Mutations in a nanobody modelled against lysozyme

The nanobody covered a mostly helical surface of lysozyme, an enzyme that cleaves bacterial cell walls. Nonpolar side chains lay there among acidic and basic ones, with a loop near the target's N-terminus alongside.

Target sequence: MTVHLVLPDVQAKDVERFERGVERLITTPLRQNEMDALIPFAFNLGLGCLQRSSIRQALLRGDKVTAVQSLLKYNKAGGKVLKGLDTRRKDEIALFSR

Starting nanobody: EVQLQASGGGLVQAGGSLRLSCAASRSLFRYSTMGWYRQAPGKQRELVASISTDGSTNYPDSVKGRFAISRDNAENTVYLQMNSLKPEDTAVYYCNTLLFGRYNFWGQGTQVTVSS

Folding the sequences together gives this model.
């Protein structure tokens, strides 16, 4: 016996907004895994943070090495490194660099 | 608010089979480890099966070999095939997403009852 579930689509608009936002902000070529790494960054810290970031500036000039190094810098709150932010940035770097 | 609906439980005899499915939006599904959990009365909610975005699966020993999780990325749907059901499998079953490996979203539960 097979039963099919129907899901309301409440959170998909939030993820789609970040997908579209990253695509608008990074107009230079990215591999899919590189794009997929920026979406959780923007979801965590905001599209405005990405827009102003040294990550975006590096990517817009095609400098992916500097972009990866810049990701590490976004691991602080109140001037102090937070383990939760640090872990997230490292996961995103791993995905980006695959 | 995120909603995942797990429906289509039911009453089955011991030794029987049941299949559950859970569909999500494309964008939620794309970035999530999908999972099935269950909770019997008086017990903690426990993982039954999970499947990551790369297709890797995980099962506790209590269901390994009897339950199979699979994902259909074209339909954004995860399935739980439950075989050789036992009365101990009686529980409310939940579909779950783990978005970006960090954010849990839960559906409504569905009752599965295995008659002794």
């Amino acid at each position: 016996m097979t039963v099919h579930l129907v899901l309301p689509d409440v959170q998909a608009k939030d993820v789609e907004r970040f997908e579209r936002g990253v695509e608008r902000l990074i107009t230079t070529p990215l591999r899919q895994n590189e794009m997929d790494a920026l979406i959780p960054f923007a979801f965590n810290l905001g599209l405005g943070c990405l827009q102003r970031s040294s990550i975006r500036q590096a990517l817009l000039r095609g400098d992916k090495v500097t972009a990866v190094q810049s990701l590490l810098k976004y691991n602080k709150a109140g001037g102090k490194v937070l383990k939760g932010l640090d872990t997230r940035r490292k996961d995103e770097i791993a995905l980006f660099s695959r | 608010e995120v909603q995942l609906q797990a429906s289509g439980g039911g009453l089955v005899q011991a030794g029987g089979s049941l299949r559950l499915s859970c569909a999500a939006s494309r964008s939620l599904f794309r970035y999530s480890t999908m999972g099935w959990y269950r909770q019997a009365p008086g017990k903690q909610r426990e993982l039954v099966a999970s499947i990551s975005t790369d297709g890797s699966t995980n099962y506790p020993d209590s269901v390994k070999g009897r339950f199979a999780i699979s994902r259909d990325n074209a339909e954004n749907t995860v399935y739980l095939q439950m075989n050789s059901l036992k009365p101990e499998d009686t529980a409310v079953y939940y579909c779950n997403t783990l978005l970006f490996g960090r954010y849990n979203f839960w559906g409504q539960g569905t009752q599965v009852t295995v008659s002794s």

All structures and binding effects here were computed estimates, which only experiments could confirm. Residues were numbered sequentially along each chain, without an antibody numbering scheme. Every mutation was in the nanobody, and each variant was compared with the parent, the best design up to that point.

1. Aspartate in place of Phe105, in CDR3, was expected to reduce affinity sharply. The phenylalanine had rested against Gln11 in the target's loop, whereas the variant could not be placed reliably on lysozyme. A short, charged side chain probably suited this partly covered spot poorly, since a carboxylate is costly to remove from water.

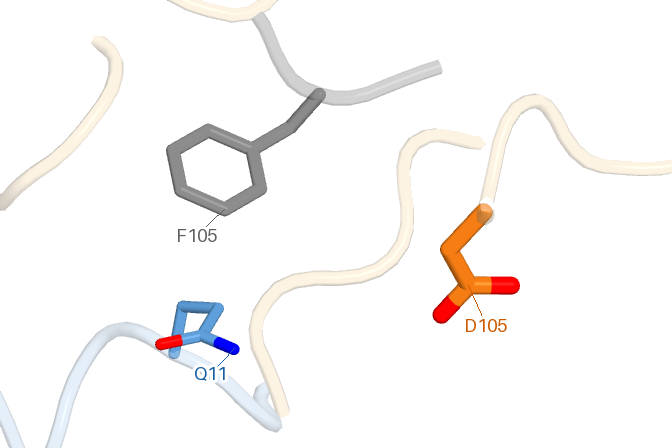
Aspartate in place of Phe105 near the target's Gln11, with the old side chain gray, the new one orange and target residues blue. Each close-up shows one of several predicted models, with close polar atoms joined by dashes; a bond that most other predictions lack is treated as absent in the text.

2. With alanine in place of Tyr31 in CDR1 and methionine in place of Phe100 in CDR3, a large loss of affinity was expected. Tyr31 had lain against the target's Val15, Glu19, Asp36 and Ile39 and hydrogen-bonded to Glu19, while Phe100 covered Ile39, Pro40 and Phe43. No dependable complex emerged without the two rings, though their separate roles remained unresolved.

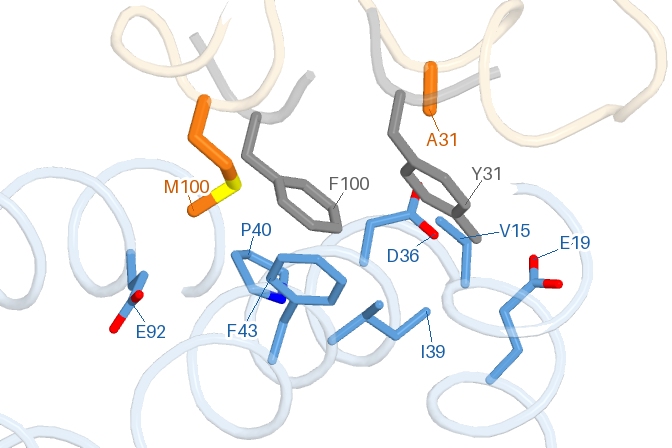
Alanine in place of Tyr31 and methionine in place of Phe100, with the target's Val15, Glu19, Asp36, Ile39, Pro40 and Phe43.

3. Tyrosine in place of both Arg26 in CDR1 and Phe100 was expected to weaken binding greatly. Arg26 had formed a salt bridge with the target's Glu19, which a neutral tyrosine could not reproduce, and position 100 acquired a hydroxyl beside a nonpolar patch. Either change might have accounted for the uncertain binding mode.

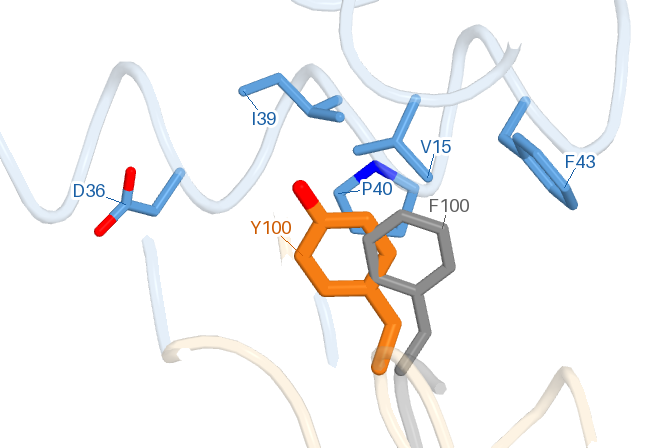
Tyrosine in place of Phe100, with the target's Val15, Asp36, Ile39, Pro40 and Phe43.

4. Leucine in place of Phe100 brought a steep fall in expected affinity. The model no longer settled on a clear arrangement of the two proteins. Leucine is also hydrophobic, so the result suggested that the target's Ile39, Pro40 and Phe43 called for the size or flat face of the ring.

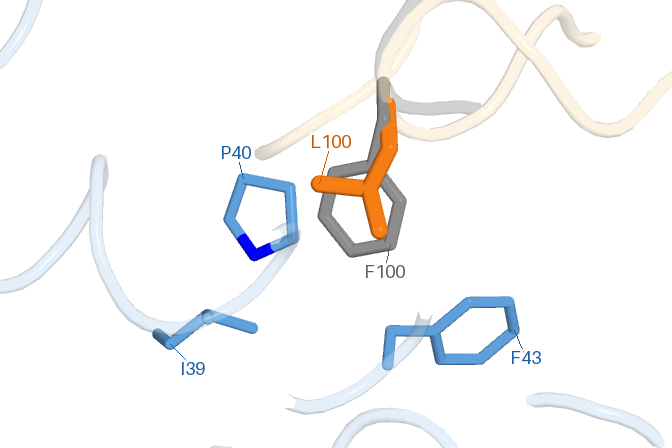
Leucine in place of Phe100, beside the target's Ile39, Pro40 and Phe43.

5. Alanine in place of Leu99 and leucine in place of Phe105, both in CDR3, were together expected to reduce affinity markedly. The original side chains had touched the target's Val15 and Gln11, respectively, and the variant's position on lysozyme was uncertain. Lost nonpolar packing was a plausible cause, but it could not be assigned to either mutation.

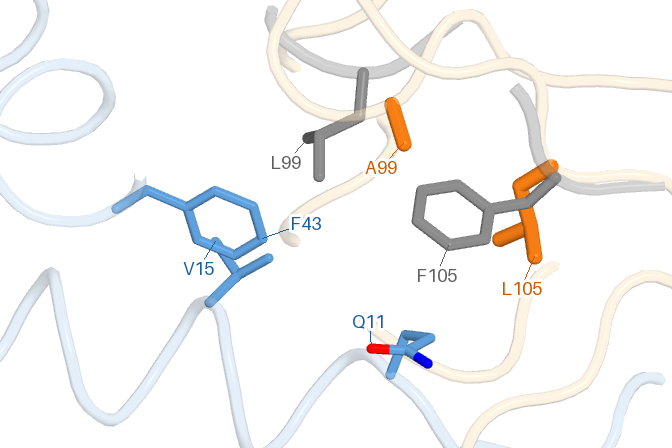
Alanine in place of Leu99 and leucine in place of Phe105, with the target's Gln11, Val15 and Phe43.

6. Alanine in place of Ser27 and lysine in place of Arg30, both in CDR1, were expected to enhance affinity. Ser27 had touched the target's Val15 and hydrogen-bonded to the backbone of Ala12; alanine gave up that bond and sat against Val15 and Glu16. Arg30 had formed a salt bridge with the target's Asp36, whereas lysine only grazed Glu19, Gln32 and Asp36. The nanobody shifted, and its Tyr31 gained a hydrogen bond to Asp36. A better overall fit may have outweighed the lost polar contacts, though neither mutation could be credited alone. This variant became the parent.

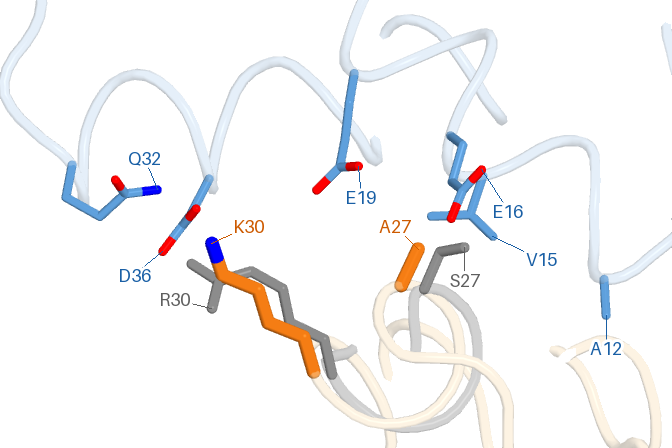
Alanine in place of Ser27 and lysine in place of Arg30, with the target's Ala12, Val15, Glu16, Glu19, Gln32 and Asp36.

7. For threonine in place of Leu28 in CDR1 and leucine in place of Tyr103 in CDR3, expected affinity dropped heavily. Leu28 had made no lasting contact with lysozyme, but Tyr103 had leaned on the target's Phe43 and hydrogen-bonded to Arg88. Leucine offered neither ring nor hydroxyl, although the threonine might also have contributed to the poorly defined complex.

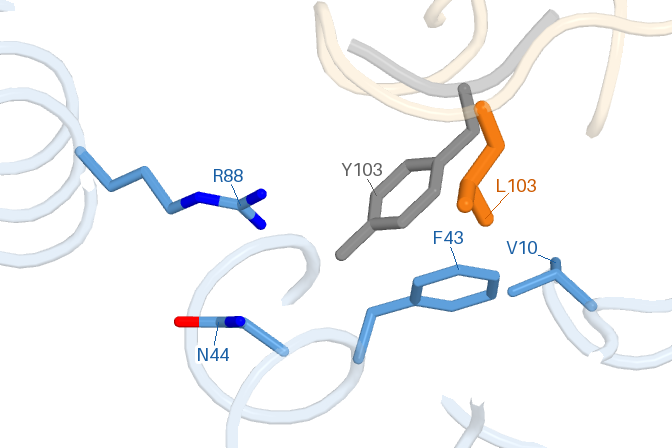
Leucine in place of Tyr103, with the target's Val10, Phe43, Asn44 and Arg88.

8. Tryptophan in place of Tyr31, combined with glutamate in place of Tyr103, was expected to reduce affinity severely. No credible binding mode was found. Tryptophan was bulkier and lacked the hydroxyl available to the target's Glu19 and Asp36. Glutamate might in principle have paired with the target's Arg88, but it had no ring to lay against Phe43. The two effects could not be separated.

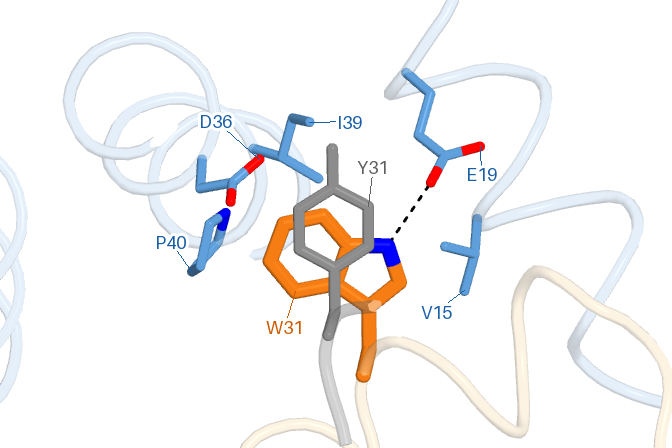
Tryptophan in place of Tyr31, with the target's Val15, Glu19, Asp36, Ile39 and Pro40.

9. Histidine in place of Phe100 was expected to give far weaker binding. It kept a flat aromatic ring, yet the variant found no definite seat on lysozyme. The smaller, more polar imidazole was probably a poor match for the target's nonpolar Ile39, Pro40 and Phe43.

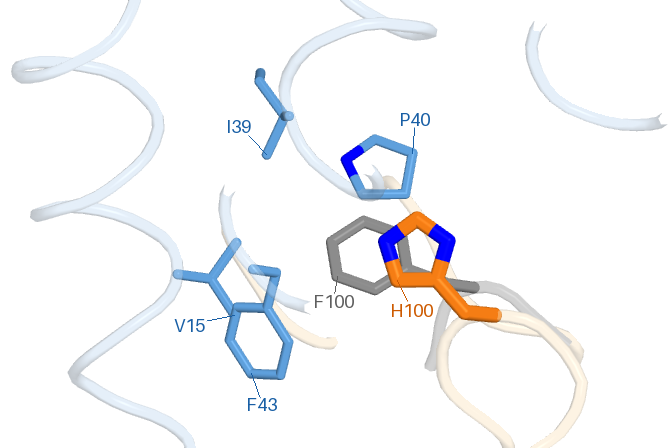
Histidine in place of Phe100, with the target's Val15, Ile39, Pro40 and Phe43.

10. Phenylalanine in place of Arg26 and lysine in place of Arg102 in CDR3 lowered expected affinity by a wide margin. Arg26 had paired with the target's Glu19. Arg102 had bridged to the target's Asp91 while lying against Arg88, despite their like charges. Arginine's flat guanidinium can stack in ways that lysine cannot, but the missing charge at position 26 could equally have explained the unresolved complex.

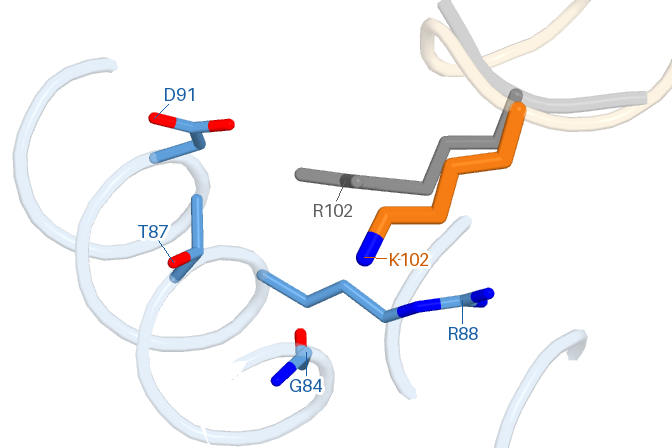
Lysine in place of Arg102, with the target's Gly84, Thr87, Arg88 and Asp91.

11. With isoleucine in place of Phe100, affinity was expected to be much lower. The packing against the target's Ile39, Pro40 and Phe43 gave way to an uncertain placement. Like leucine, this branched side chain presumably could not cover the patch as the ring had.

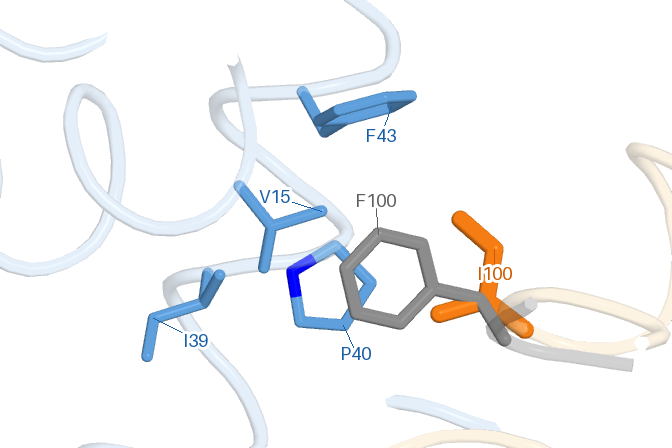
Isoleucine in place of Phe100, near the target's Val15, Ile39, Pro40 and Phe43.

12. Tyrosine in place of Phe100, this time alone, was expected to reduce affinity greatly. One added hydroxyl was enough to leave the complex ill-defined. The site around the target's Ile39, Pro40 and Phe43 may have lacked either room for that group or a hydrogen-bonding partner.

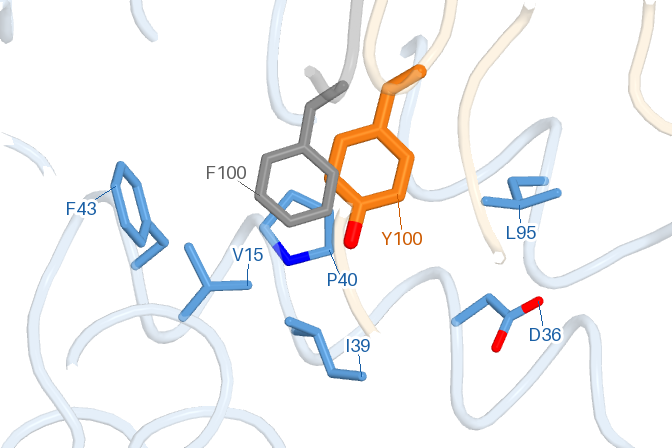
Tyrosine in place of Phe100, with the target's Val15, Asp36, Ile39, Pro40, Phe43 and Leu95.

13. Lysine in place of Leu28 carried a large expected cost in affinity. Leucine had not touched the target consistently, and the variant gave no trustworthy arrangement, so contacts did not explain the result. The leucine may have helped to shape CDR1.

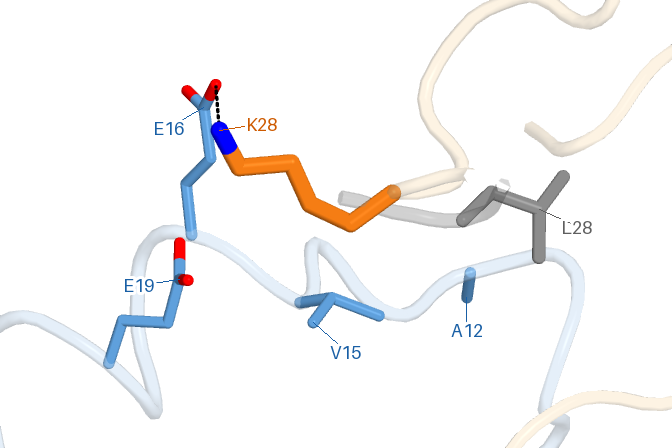
Lysine in place of Leu28, with the target's Ala12, Val15, Glu16 and Glu19.

14. Methionine in place of Phe100, now on its own, was expected to cut affinity substantially. The nanobody again had no clear position on lysozyme. A flexible nonpolar chain apparently could not stand in for a rigid ring against the target's Ile39, Pro40 and Phe43.

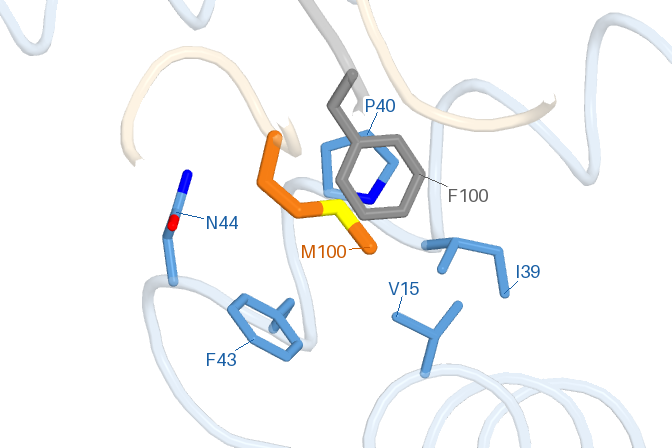
Methionine in place of Phe100, with the target's Val15, Ile39, Pro40, Phe43 and Asn44.

15. Valine in place of Phe105 was expected to enhance affinity. Where phenylalanine had touched the target's Gln11, valine met Val10, and the nanobody shifted. Its framework residue Gln3 now lay against Gln11 and hydrogen-bonded to the backbone of Val10 and Ala12, while its Tyr31 lost the bond to Asp36. A compact side chain that stayed nonpolar, unlike aspartate, may have let the target's loop settle closer. The mutation was carried forward into the new parent.

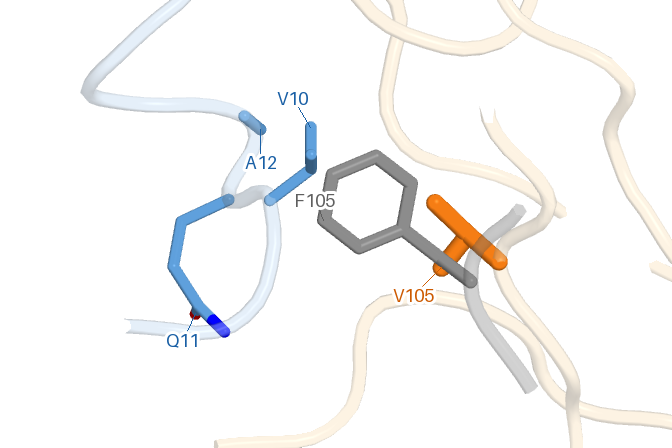
Valine in place of Phe105, with the target's Val10, Gln11 and Ala12.

16. Lysine in place of Arg26 was expected to reduce affinity considerably. The positive charge remained, but the parent's salt bridge to the target's Glu19 was replaced by no dependable binding mode. Arginine's longer reach and paired hydrogen bonds to a carboxylate probably mattered beyond charge alone.

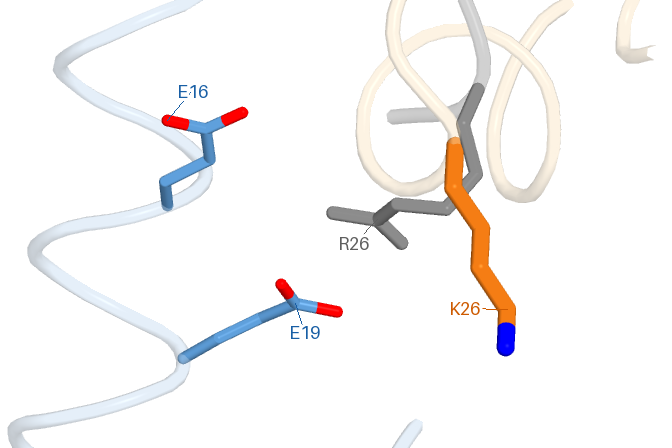
Lysine in place of Arg26, near the target's Glu16 and Glu19.

17. Tyrosine in place of Lys30 left expected affinity about unchanged. In this parent, lysine formed a salt bridge with the target's Asp36; tyrosine instead rested against that residue and hydrogen-bonded to it. The nanobody's Val105 also lost touch with the target's Val10. The exchanges seemed to balance, and the parent was kept.

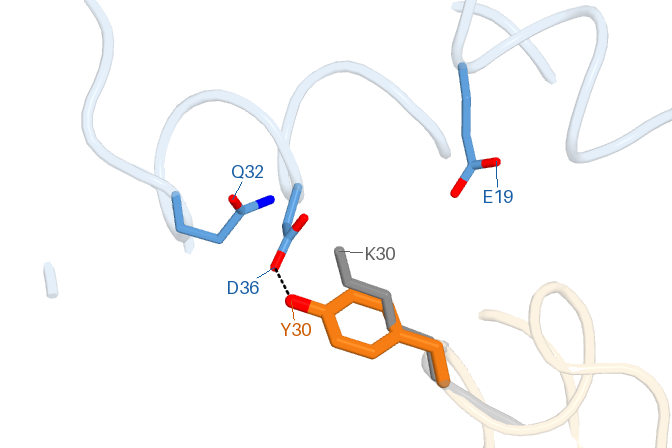
Tyrosine in place of Lys30, with the target's Glu19, Gln32 and Asp36.

18. Leucine in place of Phe100, repeated on the current parent, was expected to weaken binding drastically. The complex was once more indeterminate. The accumulated mutations had evidently not relieved the dependence on a ring over the target's Ile39, Pro40 and Phe43.

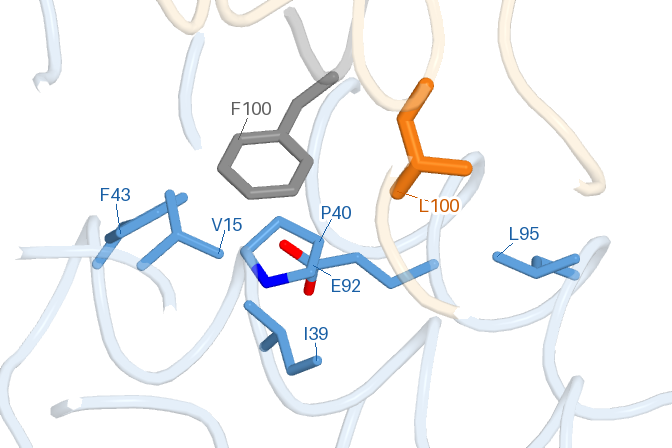
Leucine in place of Phe100, with the target's Val15, Ile39, Pro40, Phe43, Glu92 and Leu95.

The best design was variant 15, carrying alanine in place of Ser27, lysine in place of Arg30 and valine in place of Phe105. It was expected to have much higher affinity than the starting nanobody, although its interface was predicted with only moderate confidence.

Final nanobody: EVQLQASGGGLVQAGGSLRLSCAASRALFKYSTMGWYRQAPGKQRELVASISTDGSTNYPDSVKGRFAISRDNAENTVYLQMNSLKPEDTAVYYCNTLLFGRYNVWGQGTQVTVSS

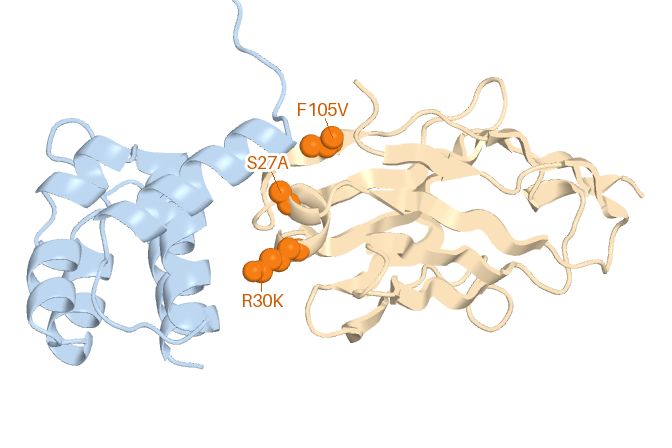
The whole final complex, with lysozyme pale blue, the nanobody pale orange and side chains that differ from the start as orange spheres.

Against this surface, the predictions most clearly favored phenylalanine at nanobody position 100, covering the target's Ile39, Pro40 and Phe43. They also favored arginine at 26, paired with the target's Glu19, and leucine at 28, which touched Ala12 in the final model. At 105 they preferred a small nonpolar side chain beside the target's Val10, with the nanobody's Gln3 bonding to the loop backbone. Alanine at 27 was favored together with lysine at 30, where tyrosine served about as well opposite the target's Asp36.

The nanobody's Tyr31, Leu99, Arg102 and Tyr103 spanned the rest of the site, from the target's Val15 and Glu19 to Phe43, Arg88 and Asp91. The predictions supported keeping them, though each was changed only in combination. They argued against aspartate at 105, lysine at 26 or 28, and every replacement tried for Phe100, whether aliphatic or aromatic.